The binder covered a largely helical face of the CipC-like antibiotic response protein from Cryptococcus, a strip of nonpolar side chains bordered by charged and polar ones. All structures and effects on binding described here were computed by a structure prediction model, and none was measured.

Target sequence: MGLFDFFNNDPSGRDEVYNLDPNNQQHKAKLSHELIGGAAGFEAMKAYENHVARNGKPPSHAMAKEILAGLAAAEVDKLFETKGLDGWDREEAKRHARAQAERALDQSGQY

Starting binder, an 81-residue minibinder: SEKIKKKLIKELKKLAKKLIKEYKKYYKKKGYDDEDEVIKLLKYIYDILSNDKDISLSKLSVIANSLLTVAKEFEEEIKSQ

Modelled complex:
Amino acid sequence: MGLFDFFNNDPSGRDEVYNLDPNNQQHKAKLSHELIGGAAGFEAMKAYENHVARNGKPPSHAMAKEILAGLAAAEVDKLFETKGLDGWDREEAKRHARAQAERALDQSGQY
Amino acid sequence: SEKIKKKLIKELKKLAKKLIKEYKKYYKKKGYDDEDEVIKLLKYIYDILSNDKDISLSKLSVIANSLLTVAKEFEEEIKSQ
């Protein structure tokens, strides 16, 4: 895939070992958490960029991250309510979405 | 640049569609449900990429990281068969 050229050799992950029979739900849950984190992280960054457009850039990196964490939590709640994600750990999803959004903020070069 | 962003969006949409297709194929004989949460989330991400006009590179990188991680994990699961 051409996209792997941008993101190849990410050594960050310890891949979980899944057994297919009783652990199909574990495999699906891992995929779901990654996708929830991506979707909610995207929406959090979108809301953050709107916040900056209305109010200006927060005065510090720490305050920017605090605002972003609140937005990420809100977007996860919205996803769970609108997409019916009843079977997944909402708090883990919030942590993942926050991490994804903070990484994007750090990579943006704003601070 | 704008060229790189547009190419990335196009490739991420292809990847999301491929993941939907391969996920359905893999789980079809294992009890796949049409309301599967992974399918719902992949479709949601595909819709974001299709309908959001001015996606910043920062926002796009969040989606890219997520889809590539999922693709890697899913391909490894399939190969472990």
């Amino acid at each position: 895939m051409g996209l792997f050229d941008f993101f190849n050799n990410d050594p960050s992950g310890r891949d979980e070992v899944y057994n297919l029979d009783p652990n199909n739900q574990q495999h699906k849950a891992k995929l779901s958490h990654e996708l929830i984190g991506g979707a909610a992280g995207f929406e959090a960054m979108k809301a953050y960029e709107n916040h900056v457009a209305r109010n200006g850039k927060p005065p510090s990196h720490a305050m920017a991250k605090e605002i972003l964490a609140g937005l990420a939590a809100a977007e996860v709640d919205k996803l769970f309510e609108t997409k019916g994600l009843d079977g997944w750990d909402r708090e883990e999803a919030k942590r993942h979405a926050r991490a994804q959004a903070e990484r994007a903020l750090d990579q943006s070069g704003q601070y | 640049s704008e060229k790189i962003k547009k190419k990335l969006i196009k490739e991420l949409k292809k990847l999301a569609k491929k993941l939907i297709k391969e996920y359905k194929k893999y789980y079809k004989k294992k009890g796949y449900d049409d309301e599967d949460e992974v399918i719902k989330l992949l479709k949601y991400i595909y819709d974001i990429l299709s309908n959001d006009k001015d996606i910043s590179l920062s926002k796009l990188s969040v989606i890219a990281n997520s889809l590539l991680t999922v693709a890697k994990e899913f391909e490894e699961e399939i190969k472990s068969q």

Target Leu31, Leu35, Gly38 and Phe42 ran along this strip, with Lys28 near one end, Lys46 and Glu49 at the other, and Glu34 and Gln100 to the side. The binder's first helix lay near Lys28, while its second and third followed the strip. A script chose the edits, all in the binder, and each mutant was compared with its parent, the best design up to that point.

## Mutant 1: Asp52Glu/Lys59Arg

Binder Asp52, in a loop, formed a salt bridge with target Lys46. Lys59, on the third helix, lay across target Phe42, Met45 and Lys46 and paired with Glu49.

Predicted affinity rose, and this mutant became the parent. The binder settled a little differently, with Glu52 keeping the salt bridge and also reaching target Phe42. Arg59 hydrogen-bonded to the Phe42 backbone and paired with target Glu43 in place of Glu49. The longer side chains may have outweighed the like charges each now approached, though neither edit was tested alone.

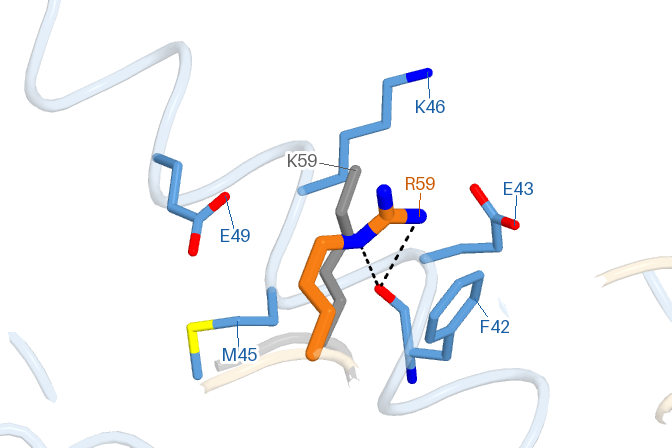
Lys59Arg among target Phe42, Glu43, Lys46 and Glu49, with the old binder laid onto the new pose, the old side chain gray, the new one orange and target residues blue. In every panel, a dashed line is a polar contact in that particular model; the text counts only contacts that most of the models share.

## Mutant 2: Ile63Val/Asn65Trp

On the third helix, Ile63 rested against target Phe42 and Asn65 against target Arg103.

The pair was predicted to impair binding severely. Val63 still met Phe42 and Trp65 lay against target Gln100 and Arg103, but the binder moved, and its Tyr27 lost packing with target His27. A smaller nonpolar residue or a bulky ring at the polar edge could each have unsettled the fit.

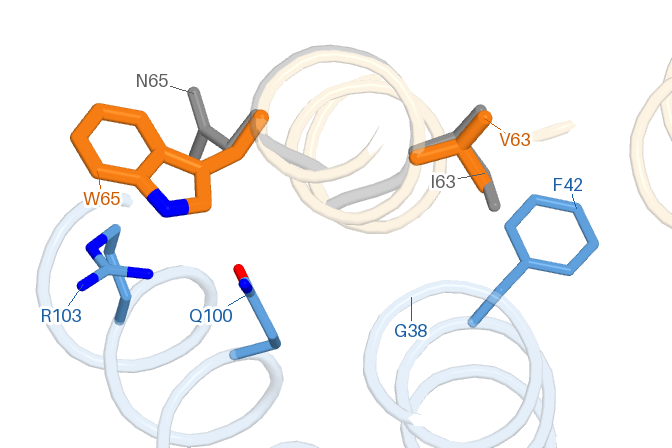
Asn65Trp and Ile63Val near target Phe42, Gln100 and Arg103, with the old binder laid onto the new pose.

## Mutant 3: Tyr27Phe/Ser56Thr/Arg59Leu

Binder Tyr27 touched target Tyr18 and hydrogen-bonded to His27. Ser56 bonded to target Glu49, and Arg59 to target Glu43 and the Phe42 backbone.

Predicted affinity fell sharply. In an altered pose, Thr56 kept its bond, Phe27 touched only target Asn24, and Leu59 retained the packing of arginine without its polar links. Losing hydrogen bonds at both ends of the interface was a plausible cause.

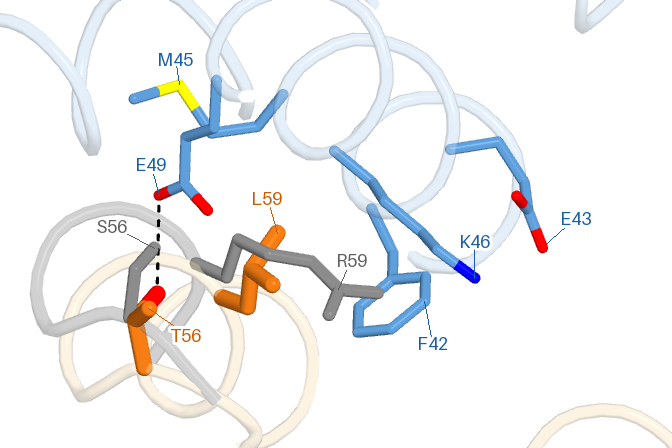
Arg59Leu and Ser56Thr beside target Phe42, Glu43, Lys46 and Glu49.

## Mutant 4: Asp36Ser/Ile63Thr

Asp36, in a binder loop, made a salt bridge with target Lys28, while Ile63 leaned on target Phe42.

These edits were predicted to diminish binding greatly, and the model could not place the binder reliably. Serine removed a complementary charge and threonine brought a hydroxyl to a nonpolar patch, so either may have been costly.

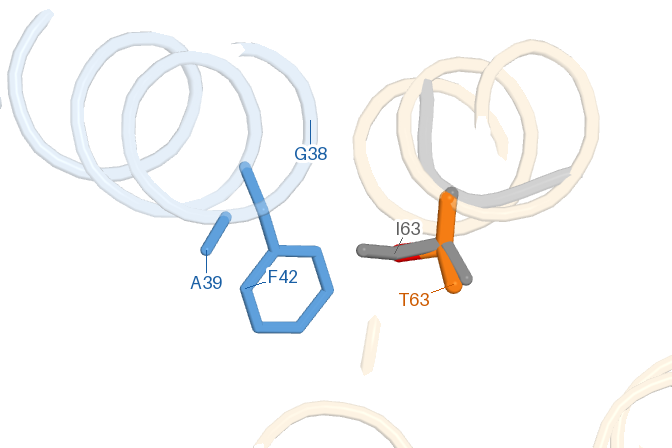
Ile63Thr near target Gly38, Ala39 and Phe42, with the mutant laid onto the parent's pose.

## Mutant 5: Ser66Lys/Glu77Met

Binder Ser66 hydrogen-bonded to target Glu34, and Glu77, farther along the third helix, touched target His27.

A steep drop in predicted affinity followed, with no dependable pose to inspect. Lysine might seem a natural partner for Glu34, but serine sat close to the target helix, where a long side chain may not have fitted. The part played by Met77 could not be separated.

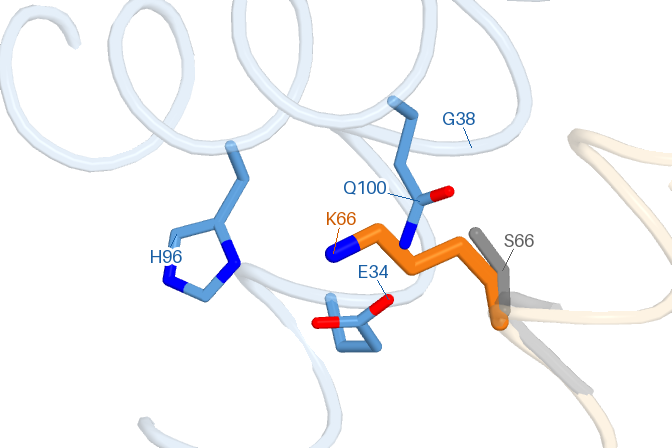
Ser66Lys near target Glu34, Gly38, His96 and Gln100, with the mutant laid onto the parent's pose.

## Mutant 6: Ser58Trp/Arg59Leu

Binder Ser58 touched target Met45, and its neighbor Arg59 combined packing around target Phe42 with a salt bridge to Glu43.

The combination was predicted to impair binding heavily. Trp58 met target Ser108 instead of Met45, and Leu59 again made only packing contacts. The binder shifted, its Val70 leaving target Leu31. Tryptophan's bulk may have displaced the helix, though Leu59 had now appeared in two much weaker predictions.

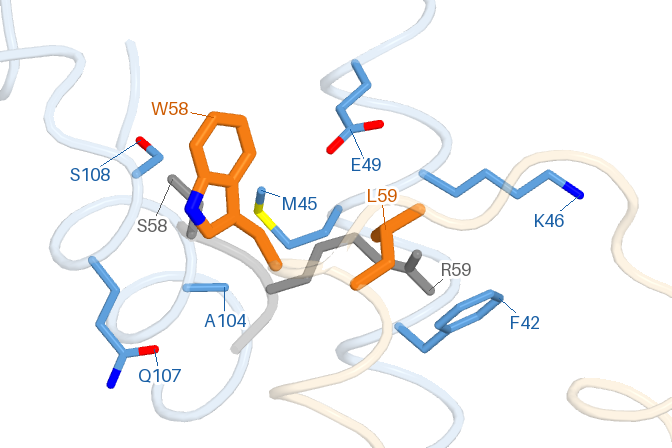
Arg59Leu and Ser58Trp with target Phe42, Met45, Lys46, Glu49 and Ser108.

## Mutant 7: Tyr23Ile/Lys43Glu

Tyr23, on the binder's first helix, lay against target Leu31. Lys43, on the second, had no persistent contact with the target.

Predicted affinity fell. Ile23 only grazed Leu31, and binder Glu43 stayed out of the interface. The shorter side chain probably covered the leucine less well than the ring, although an indirect effect of the charge reversal remained possible.

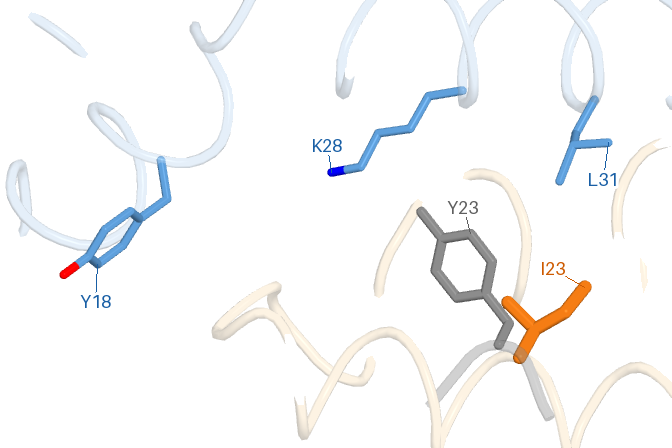
Tyr23Ile near target Tyr18, Lys28 and Leu31.

## Mutant 8: Ser61Met/Thr69Asp

Binder Ser61 brushed target Ala104 and Gln107, and Thr69 rested on target Glu34.

This pair was predicted to boost binding, and both edits were carried forward. Met61 made only glancing contact with Gln107, whereas Asp69 hydrogen-bonded to target Gln100 and formed a salt bridge with Arg103. Binder Tyr23 also regained contact with target Lys28. An acid suited to that polar edge was the more visible explanation, but its effect was not isolated.

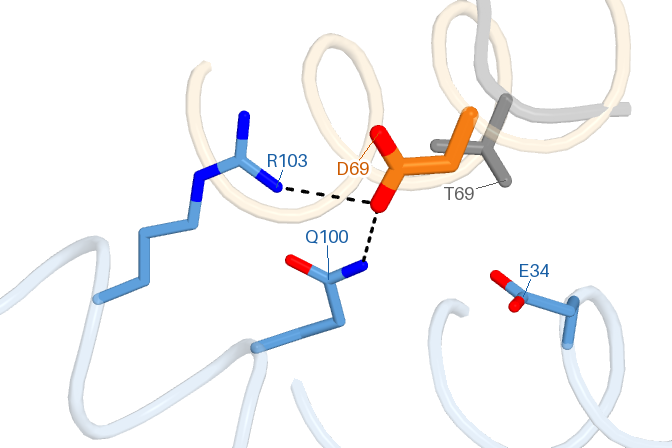
Thr69Asp among target Glu34, Gln100 and Arg103.

## Mutant 9: Leu41Ile/Glu52Ile/Arg59Lys

Leu41, on the binder's second helix, contacted target Ser32, Leu35 and Ile36. Glu52 and Arg59 flanked target Phe42, pairing with Lys46 and Glu43 respectively.

Predicted affinity fell a long way. Ile41 lost Ser32, Ile52 had no lasting target contact, and Lys59 paired with target Glu49 without bonding to the Phe42 backbone. Several losses probably added up, including that of the acid opposite Lys46.

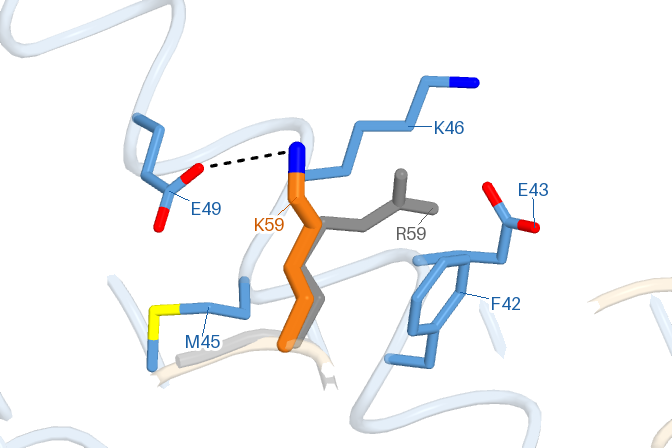
Arg59Lys beside target Phe42, Glu43, Lys46 and Glu49.

## Mutant 10: Val62Leu/Asp69Tyr/Phe74Asn

Binder Val62 nestled against target Gly38, Gly41, Phe42 and Gln100. Asp69 bonded to target Gln100 and Arg103, and Phe74 skimmed target Leu31.

The edits were predicted to diminish binding substantially. With the binder repositioned, Leu62 left Gly38 and Phe42 and reached target Ala104. Tyr69 lay against target Lys30 and Glu34, and Asn74 made no regular contact. Glycines let a partner helix approach closely, so leucine may have been too long there, compounding the lost polar bonds.

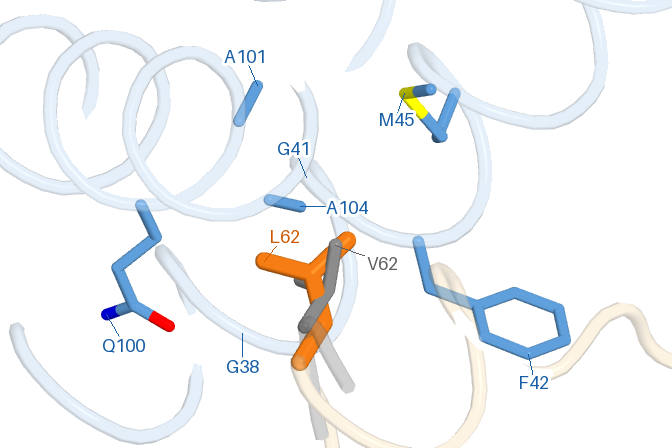
Val62Leu near target Gly38, Gly41, Phe42, Gln100 and Ala104.

## Mutant 11: Tyr27Phe/Glu52Leu

In this parent, binder Tyr27 touched target Asn24, while Glu52 met target Phe42 and paired with Lys46.

Predicted affinity declined. Phe27 lay against target Lys28, which binder Tyr23 no longer reached. Leu52 kept the Phe42 contact but could not form a salt bridge, suggesting that charge mattered there, although the missing hydroxyl of Tyr27 may have contributed.

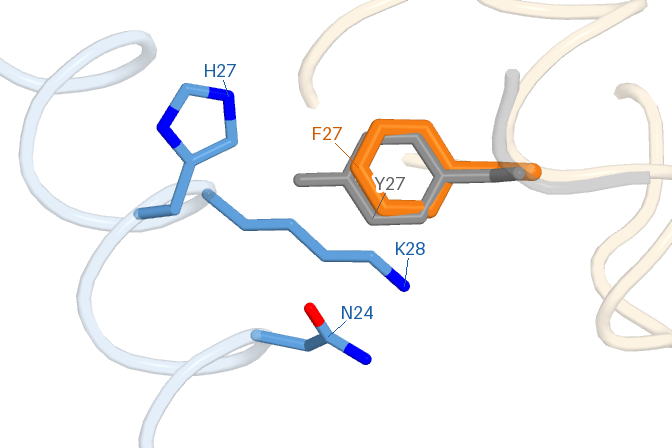
Tyr27Phe near target Asn24, His27 and Lys28, with the old binder laid onto the new pose.

## Mutant 12: Tyr44Phe/Arg59Ser/Asn65Ser

Binder Tyr44 contacted target Ala39, Leu79 and Lys83, and Arg59 stretched from target Phe42 to Glu49. Asn65 touched target Arg103 and hydrogen-bonded to Gln107.

The set was predicted to impair binding markedly. Phe44 kept the same partners, but Ser59 reached only target Phe42 and Met45, and Ser65 merely brushed target Gln100 and Arg103. Both serines were probably too short to replace the lost packing and bonds.

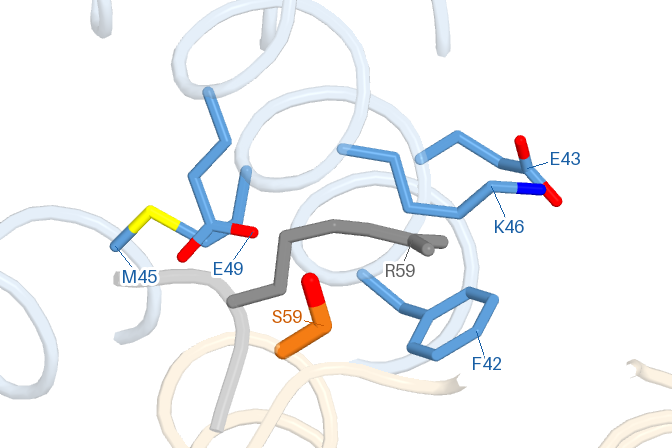
Arg59Ser with target Phe42, Glu43, Met45, Lys46 and Glu49.

## Mutant 13: Leu42Ile/Arg59Gln/Asp69Thr

Binder Leu42 touched target Leu35. Arg59 and Asp69 held salt bridges with target Glu43 and Arg103 respectively.

Predicted affinity was essentially unchanged, and the parent was retained. Ile42 still met Leu35, and Thr69 returned to target Glu34. Gln59 lay along target Phe42, Met45 and Lys46 and hydrogen-bonded to Glu49. Neither salt bridge therefore seemed indispensable, and length with a polar tip may have sufficed at binder position 59.

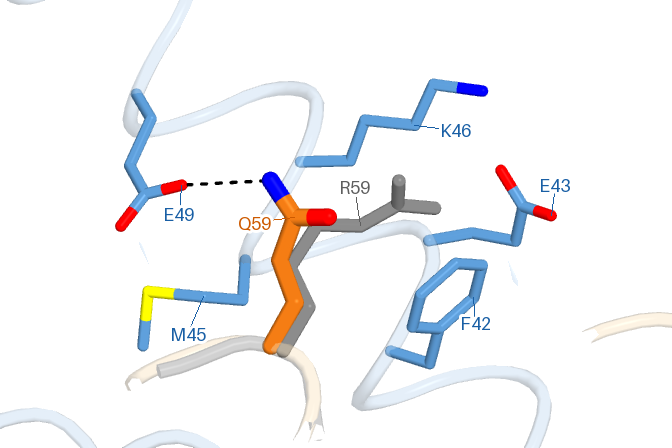
Arg59Gln among target Phe42, Met45, Lys46 and Glu49.

## Mutant 14: Ser56Asn/Ser66Tyr/Asp69Tyr

Binder Ser56 hydrogen-bonded to target Glu49, Ser66 to the backbone of target Glu34, and Asp69 to target Gln100 beside its partner Arg103.

Predicted affinity plunged, and the binder's placement became uncertain. Two large rings on one face of the third helix may have kept it from approaching the target, though no reliable contacts were available to confirm this.

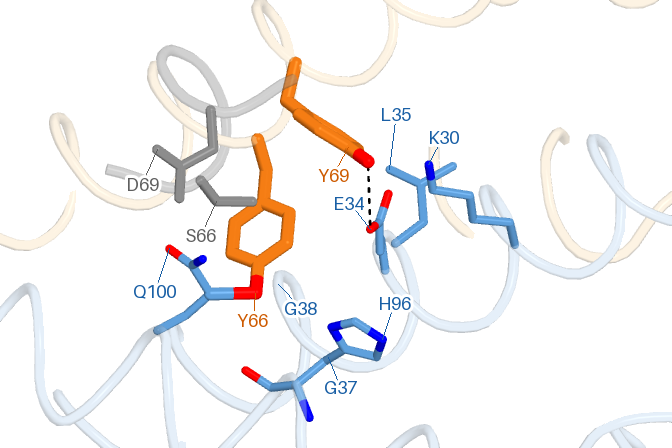
Ser66Tyr and Asp69Tyr near target Lys30, Glu34, Gly38 and Gln100.

## Mutant 15: Glu35Asp/Ile63Phe/Glu77Ile

Glu35, in a binder loop, had no sustained target contact. Ile63 touched target Phe42, and Glu77 touched target His27.

These edits were predicted to improve binding, and all three entered the parent. Asp35 remained unengaged, Phe63 covered target Gly38 as well as Phe42, and Ile77 added target Leu31 to His27. Binder Ser66 lost its backbone hydrogen bond, while other contacts formed around the first two helices. Fuller coverage of the nonpolar strip likely helped, though no single edit could be credited.

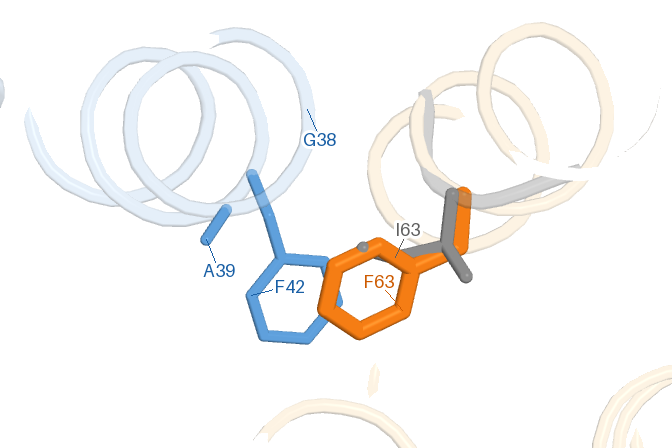
Ile63Phe against target Gly38, Ala39 and Phe42.

## Mutant 16: Leu42Ile/Asn65Gln/Ser66Arg

Binder Leu42 rested on target Leu35, Asn65 engaged target Arg103 and Gln107, and Ser66 lightly touched target Gly38 and Gln100.

Predicted affinity fell steeply, and no trustworthy pose emerged. Ile42 had been tolerated in mutant 13, which cast suspicion on the other edits. Crowding by Arg66 would fit the results with lysine and tyrosine there, although Gln65 could also have contributed.

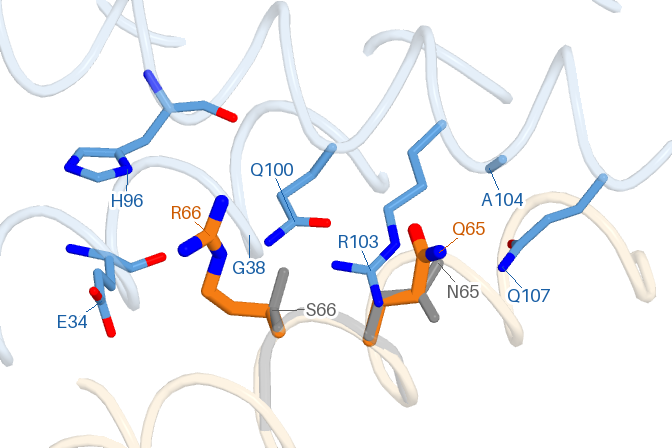
Asn65Gln and Ser66Arg near target Glu34, Gly38, Gln100, Arg103 and Gln107, with the mutant laid onto the parent's pose.

## The resulting design and its interface

Mutant 15 was the best design overall, with a confidently modelled interface and far higher predicted affinity than the start. It carried Glu35Asp/Asp52Glu/Lys59Arg/Ser61Met/Ile63Phe/Thr69Asp/Glu77Ile.

Its sequence: SEKIKKKLIKELKKLAKKLIKEYKKYYKKKGYDDDDEVIKLLKYIYDILSNEKDISLSRLMVFANSLLDVAKEFEEIIKSQ

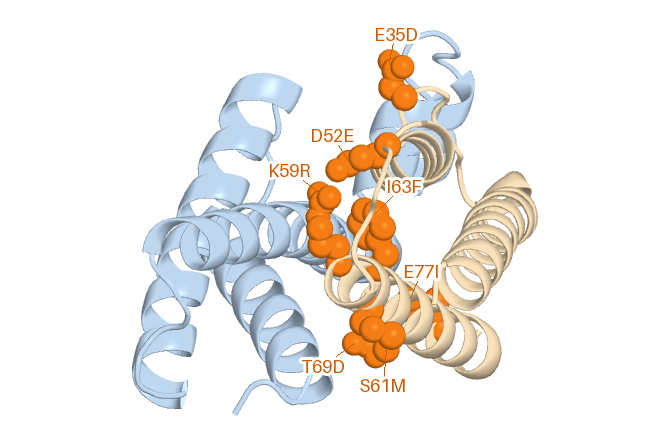
The whole final complex, with the target pale blue, the binder pale orange and side chains that differ from the start as orange spheres.

The predictions favored close nonpolar coverage of the target strip. Binder Tyr23, Val38 and Ile77 surrounded target Leu31, while Leu41, Leu42 and Val70 covered target Leu35. Compact Val62 and aromatic Phe63 fitted over target Gly38 and Phe42.

Around the strip, they favored binder acids at 36 and 52, facing target Lys28 and Lys46, and a long, polar-tipped residue such as arginine or glutamine at 59. Binder Asn65 and Asp69 suited the edge formed by target Gln100, Arg103 and Gln107, although threonine at 69 was tolerated in one combination.

Because every mutant combined edits, the cautions remained inferences. The predictions disfavored nonpolar residues at binder position 52, leucine or serine at 59, smaller side chains at 23 and 63, and added bulk at 58, 62, 65 or 69. Above all, they favored keeping position 66 small, since every mutant that enlarged it lost a reliable pose.